Q: What stands out on this surface is a pair of neighbouring prolines in a loop, rigid and greasy, with a lysine-bearing helix nearby. The target is a bacterial DUF3303 domain-containing protein, and the binder is an antibody Fv with heavy chain HC and light chain LC, each numbered sequentially from its first residue.
Target sequence: MKYIVTYEIRSAGRDAAIARFKATGGPTPPGATLLGRWTRADFSGGYALVESDDVTAVLQFALSWNDLIEIGVEPVVEDAALAEVLGRMS
Starting design, HC as VH and LC as VL: VH: EVQLQQSGAEIVRSGASVKLSCAASGFPVTSIGIHWVKQRPEQGLEWIGWIAAQTGLTAYAPKFQGKATMTADTSSNTAYLQLSRLTSEDTAVYFCNGITYGPNGDKINYWGQGTTLTVSS VL: DVLMTQTPLSLPVSLGDQASISCRSSQSLLLEEDVYDLEWYLQKPGQSPKLLIYKASTRYSGVPDRFSGSGSGTDFTLKISRVEAEDLGVYYCFQSMHLPPTFGGGTKLEIK

This is the structural model for those sequences.
Amino acid sequence: MKYIVTYEIRSAGRDAAIARFKATGGPTPPGATLLGRWTRADFSGGYALVESDDVTAVLQFALSWNDLIEIGVEPVVEDAALAEVLGRMS
Amino acid sequence: EVQLQQSGAEIVRSGASVKLSCAASGFPVTSIGIHWVKQRPEQGLEWIGWIAAQTGLTAYAPKFQGKATMTADTSSNTAYLQLSRLTSEDTAVYFCNGITYGPNGDKINYWGQGTTLTVSS
Amino acid sequence: DVLMTQTPLSLPVSLGDQASISCRSSQSLLLEEDVYDLEWYLQKPGQSPKLLIYKASTRYSGVPDRFSGSGSGTDFTLKISRVEAEDLGVYYCFQSMHLPPTFGGGTKLEIK
Repeated sequence: MKYIVTYEIRSAGRDAAIARFKATGGPTPPGATLLGRWTRADFSGGYALVESDDVTAVLQFALSWNDLIEIGVEPVVEDAALAEVLGRMS
Repeated sequence: EVQLQQSGAEIVRSGASVKLSCAASGFPVTSIGIHWVKQRPEQGLEWIGWIAAQTGLTAYAPKFQGKATMTADTSSNTAYLQLSRLTSEDTAVYFCNGITYGPNGDKINYWGQGTTLTVSS
Repeated sequence: DVLMTQTPLSLPVSLGDQASISCRSSQSLLLEEDVYDLEWYLQKPGQSPKLLIYKASTRYSGVPDRFSGSGSGTDFTLKISRVEAEDLGVYYCFQSMHLPPTFGGGTKLEIK
């Protein structure tokens, strides 16, 4: 399953979040794969596309960051699955 | 058990290249940042650079630009440090250091045992 | 590069003594209010460095409470309240706020 992870960077914690990124490269934990990451051009936050079969790995990813930045997590449906569901509708 | 296991001691001729390895066990190498640190005999510690194996993102200390090349192979779960155009100045112990953060934001810091490189004339 | 200056270079002690090691950076290490990007490592002979203190004053997991870190701005101190034989070795301070990350020159804690 794929998730859109949204993060918001506030002035409090900004420099600490930068330091953590410079130490680790912002990896996902075991069980989650990072498919893409985008930072807004004003550095106010960004988005990550994460794939996992285990939502607890996505939760661990959020928990490794949400001491410093605000994290939202949304499961998403891609077109193949969407078309299958819509094709069954009468 | 989580460990970083480094390759064994190397003796290499001046002018050659060498590739040192740091194998992760107990976790995927993609889940941590891998840093490399040099320690010359009777000298302190120098930071070489780091690599995020998941994305291939790297950063190098300016002193090691052109000297060091860091790579990672996710299929073998191993990070590598290649050193080129070896001189006696490259004789040192080389450590890999894995850094990540846990679910409560606590720092997790693992060290490999170090690899001794000796450059002979 | 940020210069990390440690004093003393060598610190002879008797077991049970209090020890104090100083580290000064050429630039501020302030990350956020009262939080500094300063770490202390211990390297025993023949071993890799081990993290003792990060964020200037936070003990790493498993580090005894006889180790404490303090300081602000550019001046930092590591204290050992009662030196034990296992504490002997070389202590390094380290900053990673500024690229490149840099270590101090080291302080050797040794028996008188």
How does this antibody sit on the site, and how are changes judged?

A: In the computed complex, HC reaches the prolines, P29 and P30, through P28 and S31 of CDR-H1. H35 hydrogen-bonds to the backbone of A23, W50 does the same at K22, and P103 of CDR-H3 packs against L63. None of this has been tested at the bench: the structures are modelled, and each effect is called from a structure prediction model's own score for the interface.

Q: Take HC S31->L with HC P103->D. S31 lies against target P29 and P30, and P103 against L63. What does this variant do?

A: It is predicted to bind much more weakly, so the start remains the incumbent. Neither new side chain gets a reliable placement. An acid facing greasy L63 is a plausible cost, though the leucine mutation came with it and the two can't be separated.

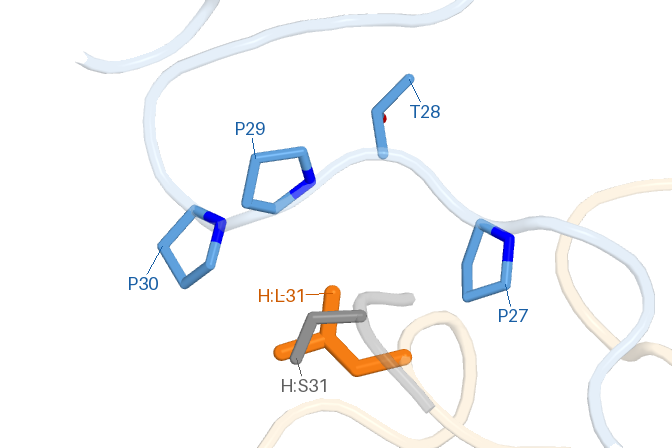
HC S31->L near target P27, T28, P29 and P30, with the old side chain gray, the new one orange and the target residues blue. Each close-up shows one of several predicted models, with close polar atoms joined by dashes; the discussion ignores those that don't recur across predictions.

Q: Next, HC G102->R in CDR-H3 and LC L31->K in CDR-L1. G102 only grazes target L63 and S64, while L31 lightly touches D15, A16 and A19. Does added positive charge suit these spots?

A: The pair is computed to be strongly unfavorable, and the incumbent stands. The model is unsure where either side chain goes. Lysine gives up a greasy contact beside A16 and A19, which may contribute, but the arginine could matter as much.

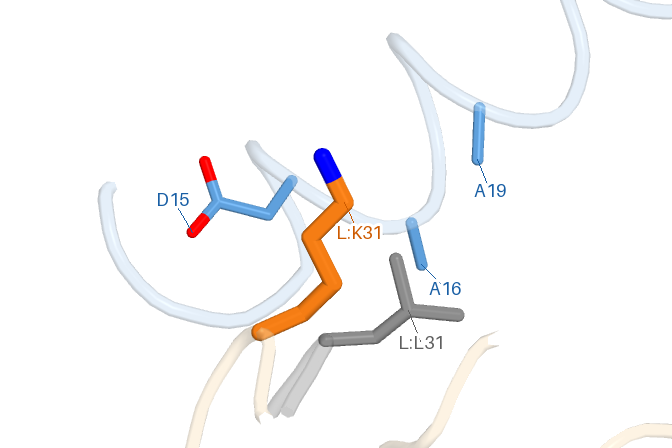
LC L31->K, laid onto the earlier design's pose, near target D15, A16 and A19.

Q: What about HC G33->A in CDR-H1 with LC L99->D in CDR-L3? G33 skims target A23 and T24, and L99 has no lasting contact.

A: This variant is predicted to be advantageous and becomes the incumbent. D99 forms a salt bridge with target K22, and A33 now packs on T24. Opposite charges meeting at K22 offer a likely reason, though the alanine may share in the gain.

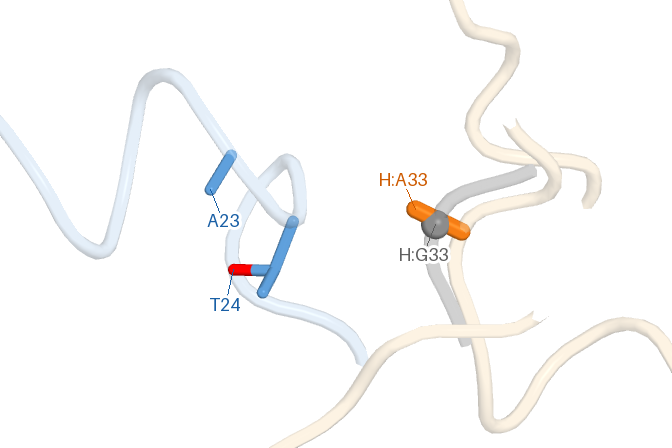
HC G33->A near target A23 and T24.

Q: On that new incumbent, consider HC S31->D and LC E32->D. S31 still rests on target P29 and P30, and E32 packs against A16. Can both positions take aspartate?

A: Predicted binding is far weaker, so the incumbent is unchanged. Neither aspartate is placed with confidence. At position 31, a charge beside greasy prolines could be costly; at position 32 the charge is kept but the side chain is shorter. The variant doesn't show which matters.

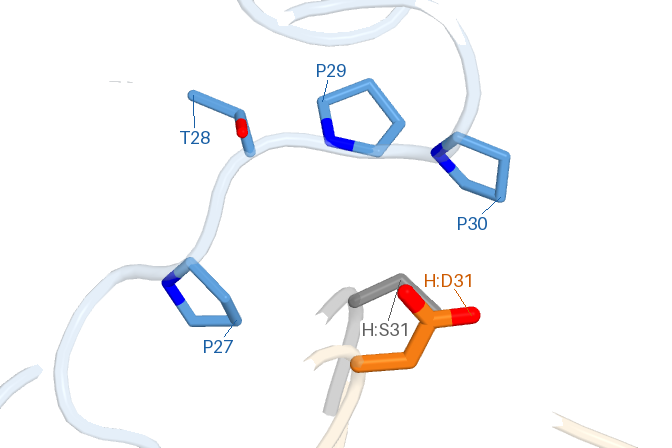
HC S31->D near target P27, T28, P29 and P30.

Q: An aromatic residue might suit prolines better. What of HC S31->F with HC I32->L, where I32 just brushes target P27?

A: The mutations are predicted to diminish binding sharply, and the incumbent holds. F31 does pack on T28, P29 and P30, but L32 has no steady contact. Around them, HC F27 gains P30, HC Q54 gains P27 and HC P28 loses P30. The larger ring may displace its neighbours, an inference that the paired mutation clouds.

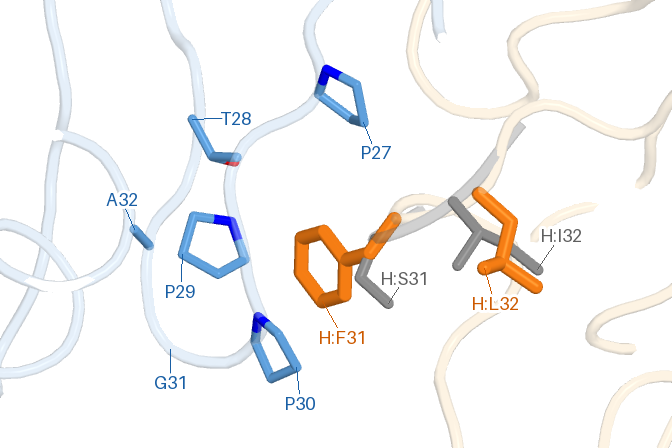
HC S31->F and I32->L near target P27, T28, P29, P30, G31 and A32.

Q: Now two light-chain acids become greasy: LC E32->L and LC D99->L. E32 packs on target A16, and D99 holds the salt bridge with K22. How does that fare?

A: It is predicted to be severely damaging and is not carried forward. L32 still packs on A16, but L99 has no steady contact. Leucine carries no charge to pair with K22, which fits the loss, although the change at position 32 may add to it.

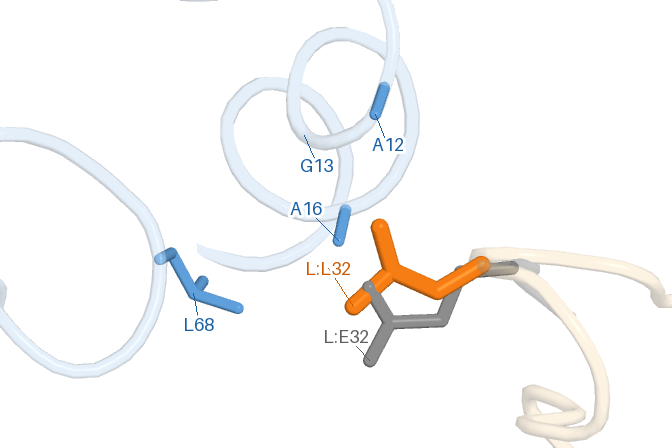
LC E32->L near target A12, G13, A16 and L68.

Q: Then a triple variant: HC S31->F, HC H35->V and HC G105->R. H35 hydrogen-bonds to the backbone of target A23 and packs on it, S31 lies on P29 and P30, and G105 grazes R20, L63, S64 and D67.

A: This one is predicted to bind much more weakly, leaving the incumbent in place. All three new side chains are poorly resolved. Valine's side chain can't make histidine's hydrogen bond, a probable part of the cost, but no mutation is isolated.

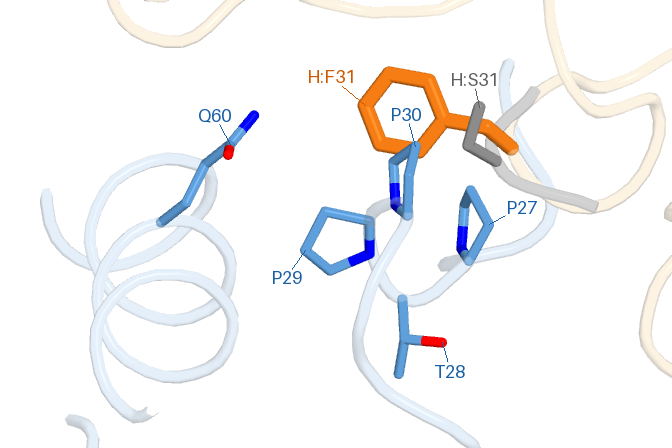
HC S31->F near target P27, T28, P29, P30 and Q60.

Q: HC W50->Q in CDR-H2 comes with HC N104->G in CDR-H3. W50 hydrogen-bonds to the backbone of target K22 and packs on K22, T24 and G25; N104 pairs backbone to backbone with L63. Is so much aromatic surface needed?

A: Apparently not: the variant is computed to be favorable and becomes the incumbent. Q50 keeps the hydrogen bond to K22's backbone without the tryptophan's packing, and G104 keeps its backbone pairing with L63. The smaller, polar glutamine may fit well enough here, though the glycine could be what helps.

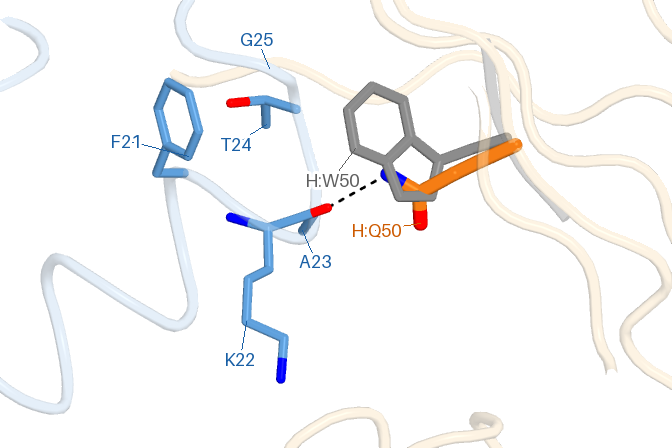
HC W50->Q near target F21, K22, A23, T24 and G25.

Q: With that as the incumbent, CDR-H3 takes HC I99->F, HC G102->F and HC P103->A. I99 brushes target A23 and T24, G102 brushes L63 and S64, and P103 packs on L63.

A: Binding is predicted to be much weaker, and the incumbent stays. Yet F99 packs on A23 and T24, F102 reaches Q60, and A103 keeps L63. HC F27 also meets P30, and HC S31 hydrogen-bonds to T28's backbone. One possible penalty is LC K55 coming close to target R20, since like charges repel; otherwise the contacts don't account for the drop.

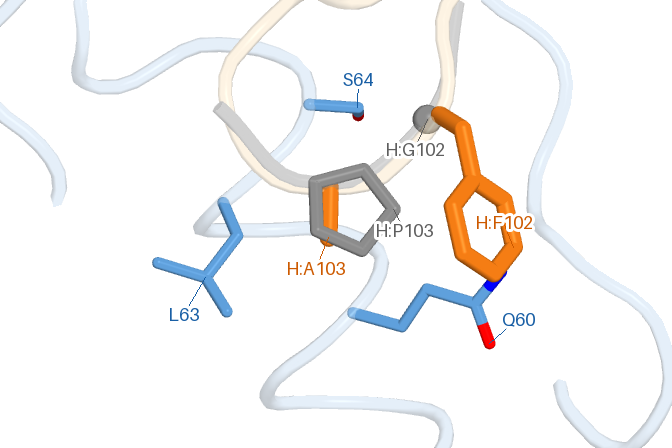
HC P103->A and G102->F near target Q60, L63 and S64.

Q: How about HC P103->K with LC E32->G? P103 lies on target L63, while E32 now hydrogen-bonds to G13's backbone and packs on G13 and A16.

A: The pair is predicted to be damaging, so it is dropped. K103 still packs on L63, but G32 has no steady contact. Glycine has no side chain to replace glutamate's hydrogen bond, a likely part of the loss, though the lysine isn't cleared.

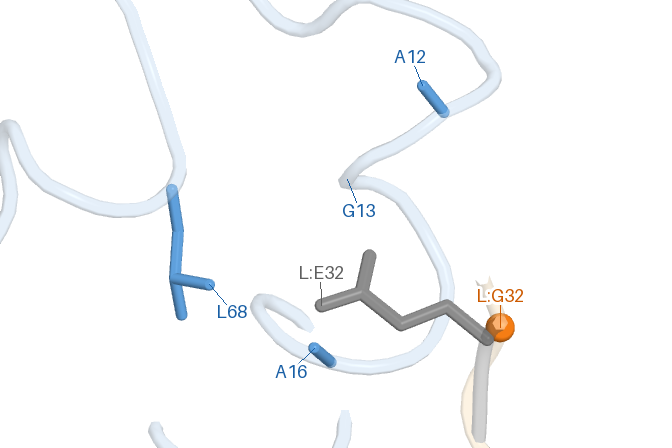
LC E32->G near target A12, G13, A16 and L68.

Q: Three polar mutations follow: HC S31->E, HC A33->S and LC D99->S. They start from contacts with target P29 and P30, with T24, and a salt bridge with K22.

A: Predicted binding falls heavily, and the incumbent survives. None of the new side chains settles into a dependable position. Serine is uncharged and can't keep the salt bridge with K22, which may explain part of the result; the other two mutations remain suspects.

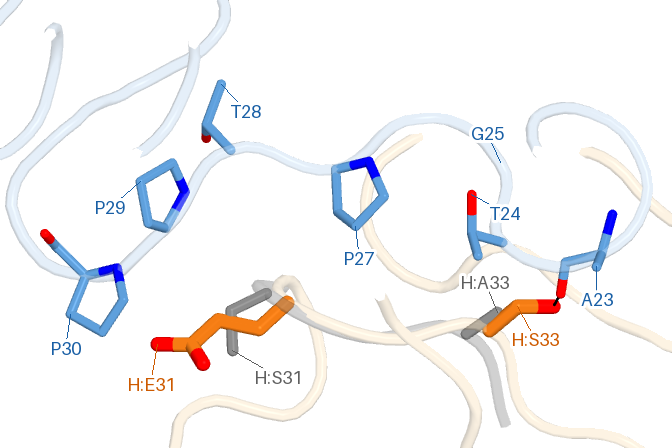
HC S31->E and A33->S near target A23, T24, G25, P27, T28, P29 and P30.

Q: Could histidine serve at the prolines? The variant is HC S31->H with HC T100->L; S31 packs on target P29 and P30, and T100 lightly touches T24 and P27.

A: It is predicted to bind more weakly, so nothing changes. H31 keeps both prolines and adds a hydrogen bond to T28's backbone, while L100 only grazes T24. HC F27 gains P30, and HC Q54 trades L34 for P27. That lost greasy contact might matter, but the picture doesn't clearly explain the result.

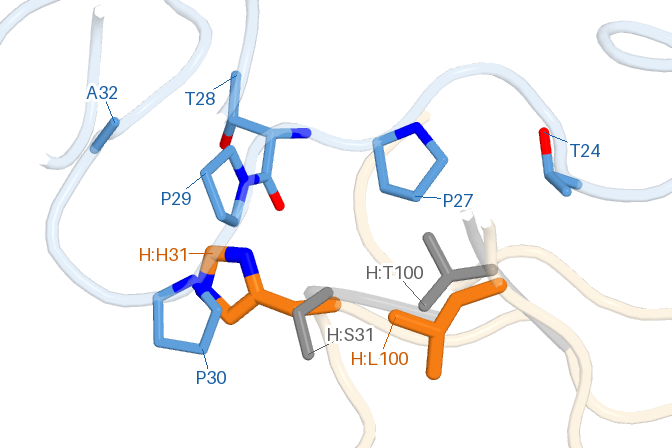
HC S31->H and T100->L near target T24, P27, T28, P29, P30 and A32.

Q: In CDR-H3, try HC I99->E and HC G104->S. I99 skims target A23 and T24, and G104 makes the backbone pairing with L63.

A: The variant is computed to be highly unfavorable and goes no further. Neither residue has a trustworthy placement. Swapping greasy isoleucine for a charged side chain beside A23 is a reasonable suspect, but the serine can't be excluded.

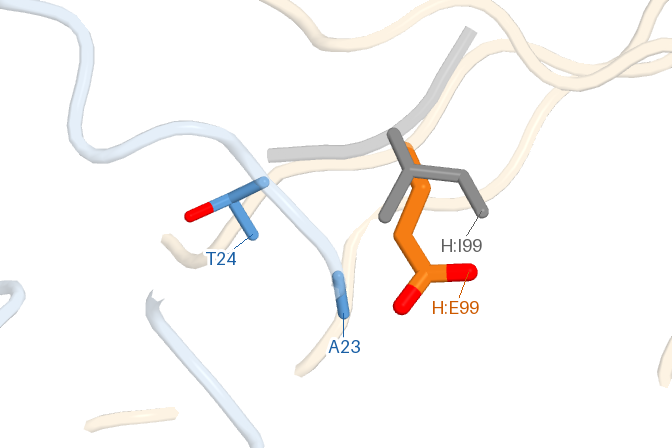
HC I99->E near target A23 and T24.

Q: HC G102->N and HC G105->S put polar side chains on two CDR-H3 glycines. G102 grazes target L63 and S64; G105 grazes R20, L63, S64 and D67. Do new hydrogen bonds pay off?

A: They aren't enough: the mutations are predicted to diminish binding greatly, and the incumbent remains. S105 hydrogen-bonds to R20, D67 and the backbone of L63, N102 barely meets S64, and HC P103 gains Q60. Both mutations add bulk where glycine had none, so crowding is possible, but the contacts don't show it.

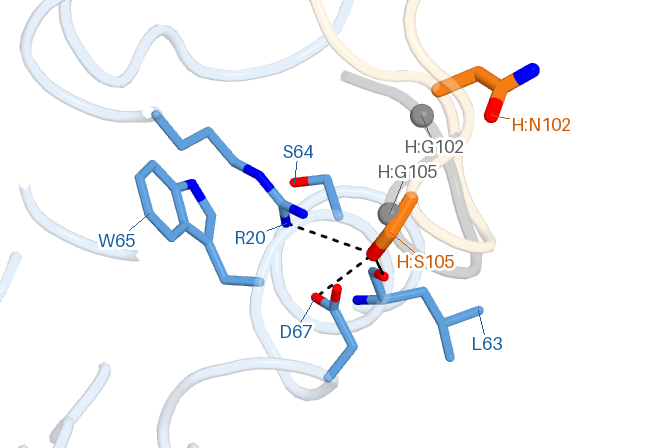
HC G105->S and G102->N near target R20, L63, S64, W65 and D67.

Q: On the light chain, LC L31->I comes with LC M97->E. L31 packs on target A19, and M97 lies at the edge of K22.

A: Predicted binding is weaker, and the pair is set aside. I31 packs on D15, A16 and A19, while E97 still only skims K22, despite the opposite charge. The contacts give no clear reason for the loss.

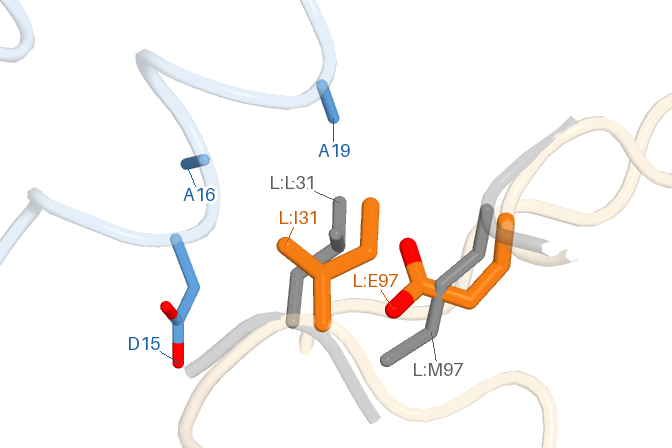
LC L31->I and M97->E near target D15, A16 and A19.

Q: What of HC T30->A with HC G105->N? T30 brushes target P27 and T28, and G105 grazes R20, L63, S64 and D67.

A: This variant, too, is predicted to be badly damaging, so the incumbent stands. N105 hydrogen-bonds to R20 and packs on D67, and A30 touches what T30 did. HC S31 gains T28's backbone and HC Q54 gains P27, but LC K55 nears R20 and HC G104 loses its backbone pairing with L63. That lost hydrogen bond is a plausible cost.

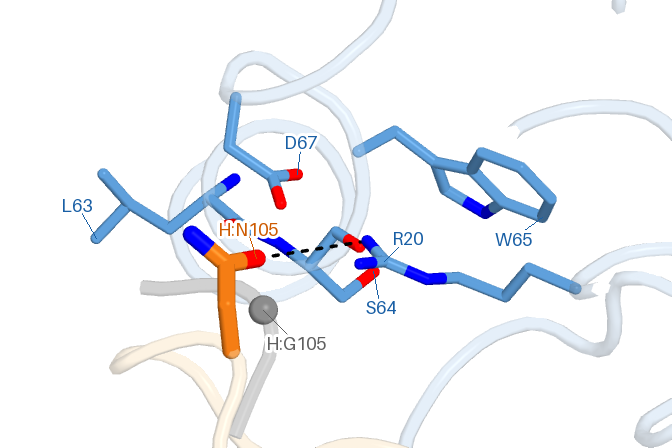
HC G105->N near target R20, L63, S64, W65 and D67.

Q: Consider HC I32->V, HC A53->P and LC L30->Q. I32 brushes target P27; A53 and L30 have no steady target contact.

A: The trio is predicted to boost binding and becomes the incumbent. V32 still brushes P27, and P53 and Q30 stay clear of the target. The contacts don't explain the gain, nor say which mutation brings it.

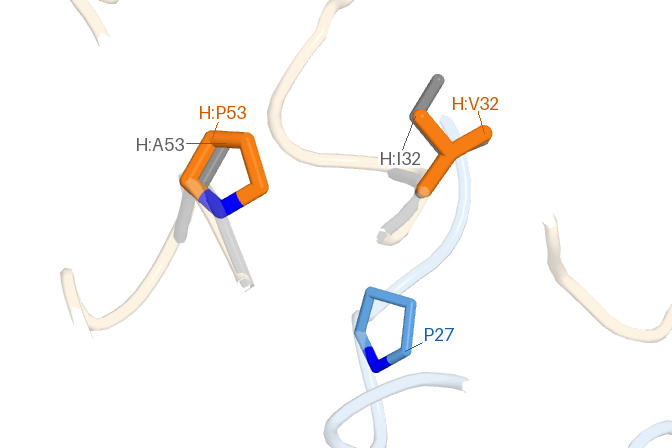
HC I32->V and A53->P near target P27.

Q: Where does that leave the design?

A: That variant is the overall best, predicted to bind far more tightly than the start. It carries HC I32->V, G33->A, W50->Q, A53->P and N104->G, with LC L30->Q and L99->D.
Final design, HC then LC: VH: EVQLQQSGAEIVRSGASVKLSCAASGFPVTSVAIHWVKQRPEQGLEWIGQIAPQTGLTAYAPKFQGKATMTADTSSNTAYLQLSRLTSEDTAVYFCNGITYGPGGDKINYWGQGTTLTVSS VL: DVLMTQTPLSLPVSLGDQASISCRSSQSLQLEEDVYDLEWYLQKPGQSPKLLIYKASTRYSGVPDRFSGSGSGTDFTLKISRVEAEDLGVYYCFQSMHDPPTFGGGTKLEIK

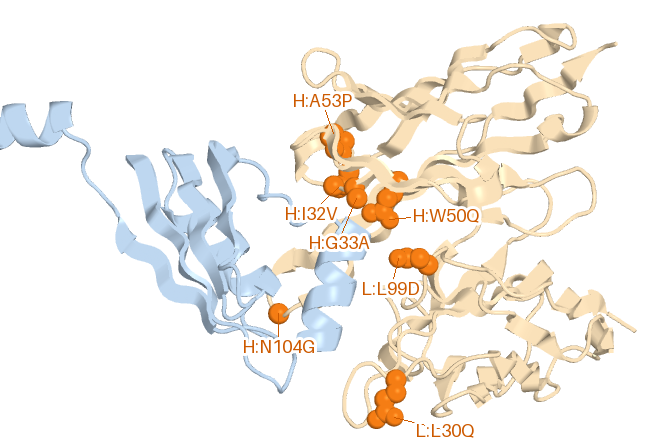
The whole final complex, target pale blue and binder pale orange, with side chains that differ from the start as orange spheres.

Q: So what does this target want from a binder?

A: The predictions favor a small serine at HC 31 against P29 and P30: greasy, aromatic, acidic and histidine replacements all lose, though always alongside other mutations. They favor side chains that hydrogen-bond to the helix backbone, H35 at A23 and Q50 at K22, with alanine at HC 33 beside T24. On the light chain, an acid at 99 suits K22, glutamate at 32 suits the backbone around G13, and leucine at 31 suits A16 and A19. In CDR-H3, proline at 103 fits L63, glycine at 104 keeps the backbone pairing, and glycines at 102 and 105 are best left alone; there, even added hydrogen bonds come with large predicted losses. Avoid charge beside the prolines or L63, and avoid removing the acid that faces K22. These cautions stay tentative because every variant combines mutations, and more contacts don't reliably mean stronger predicted binding.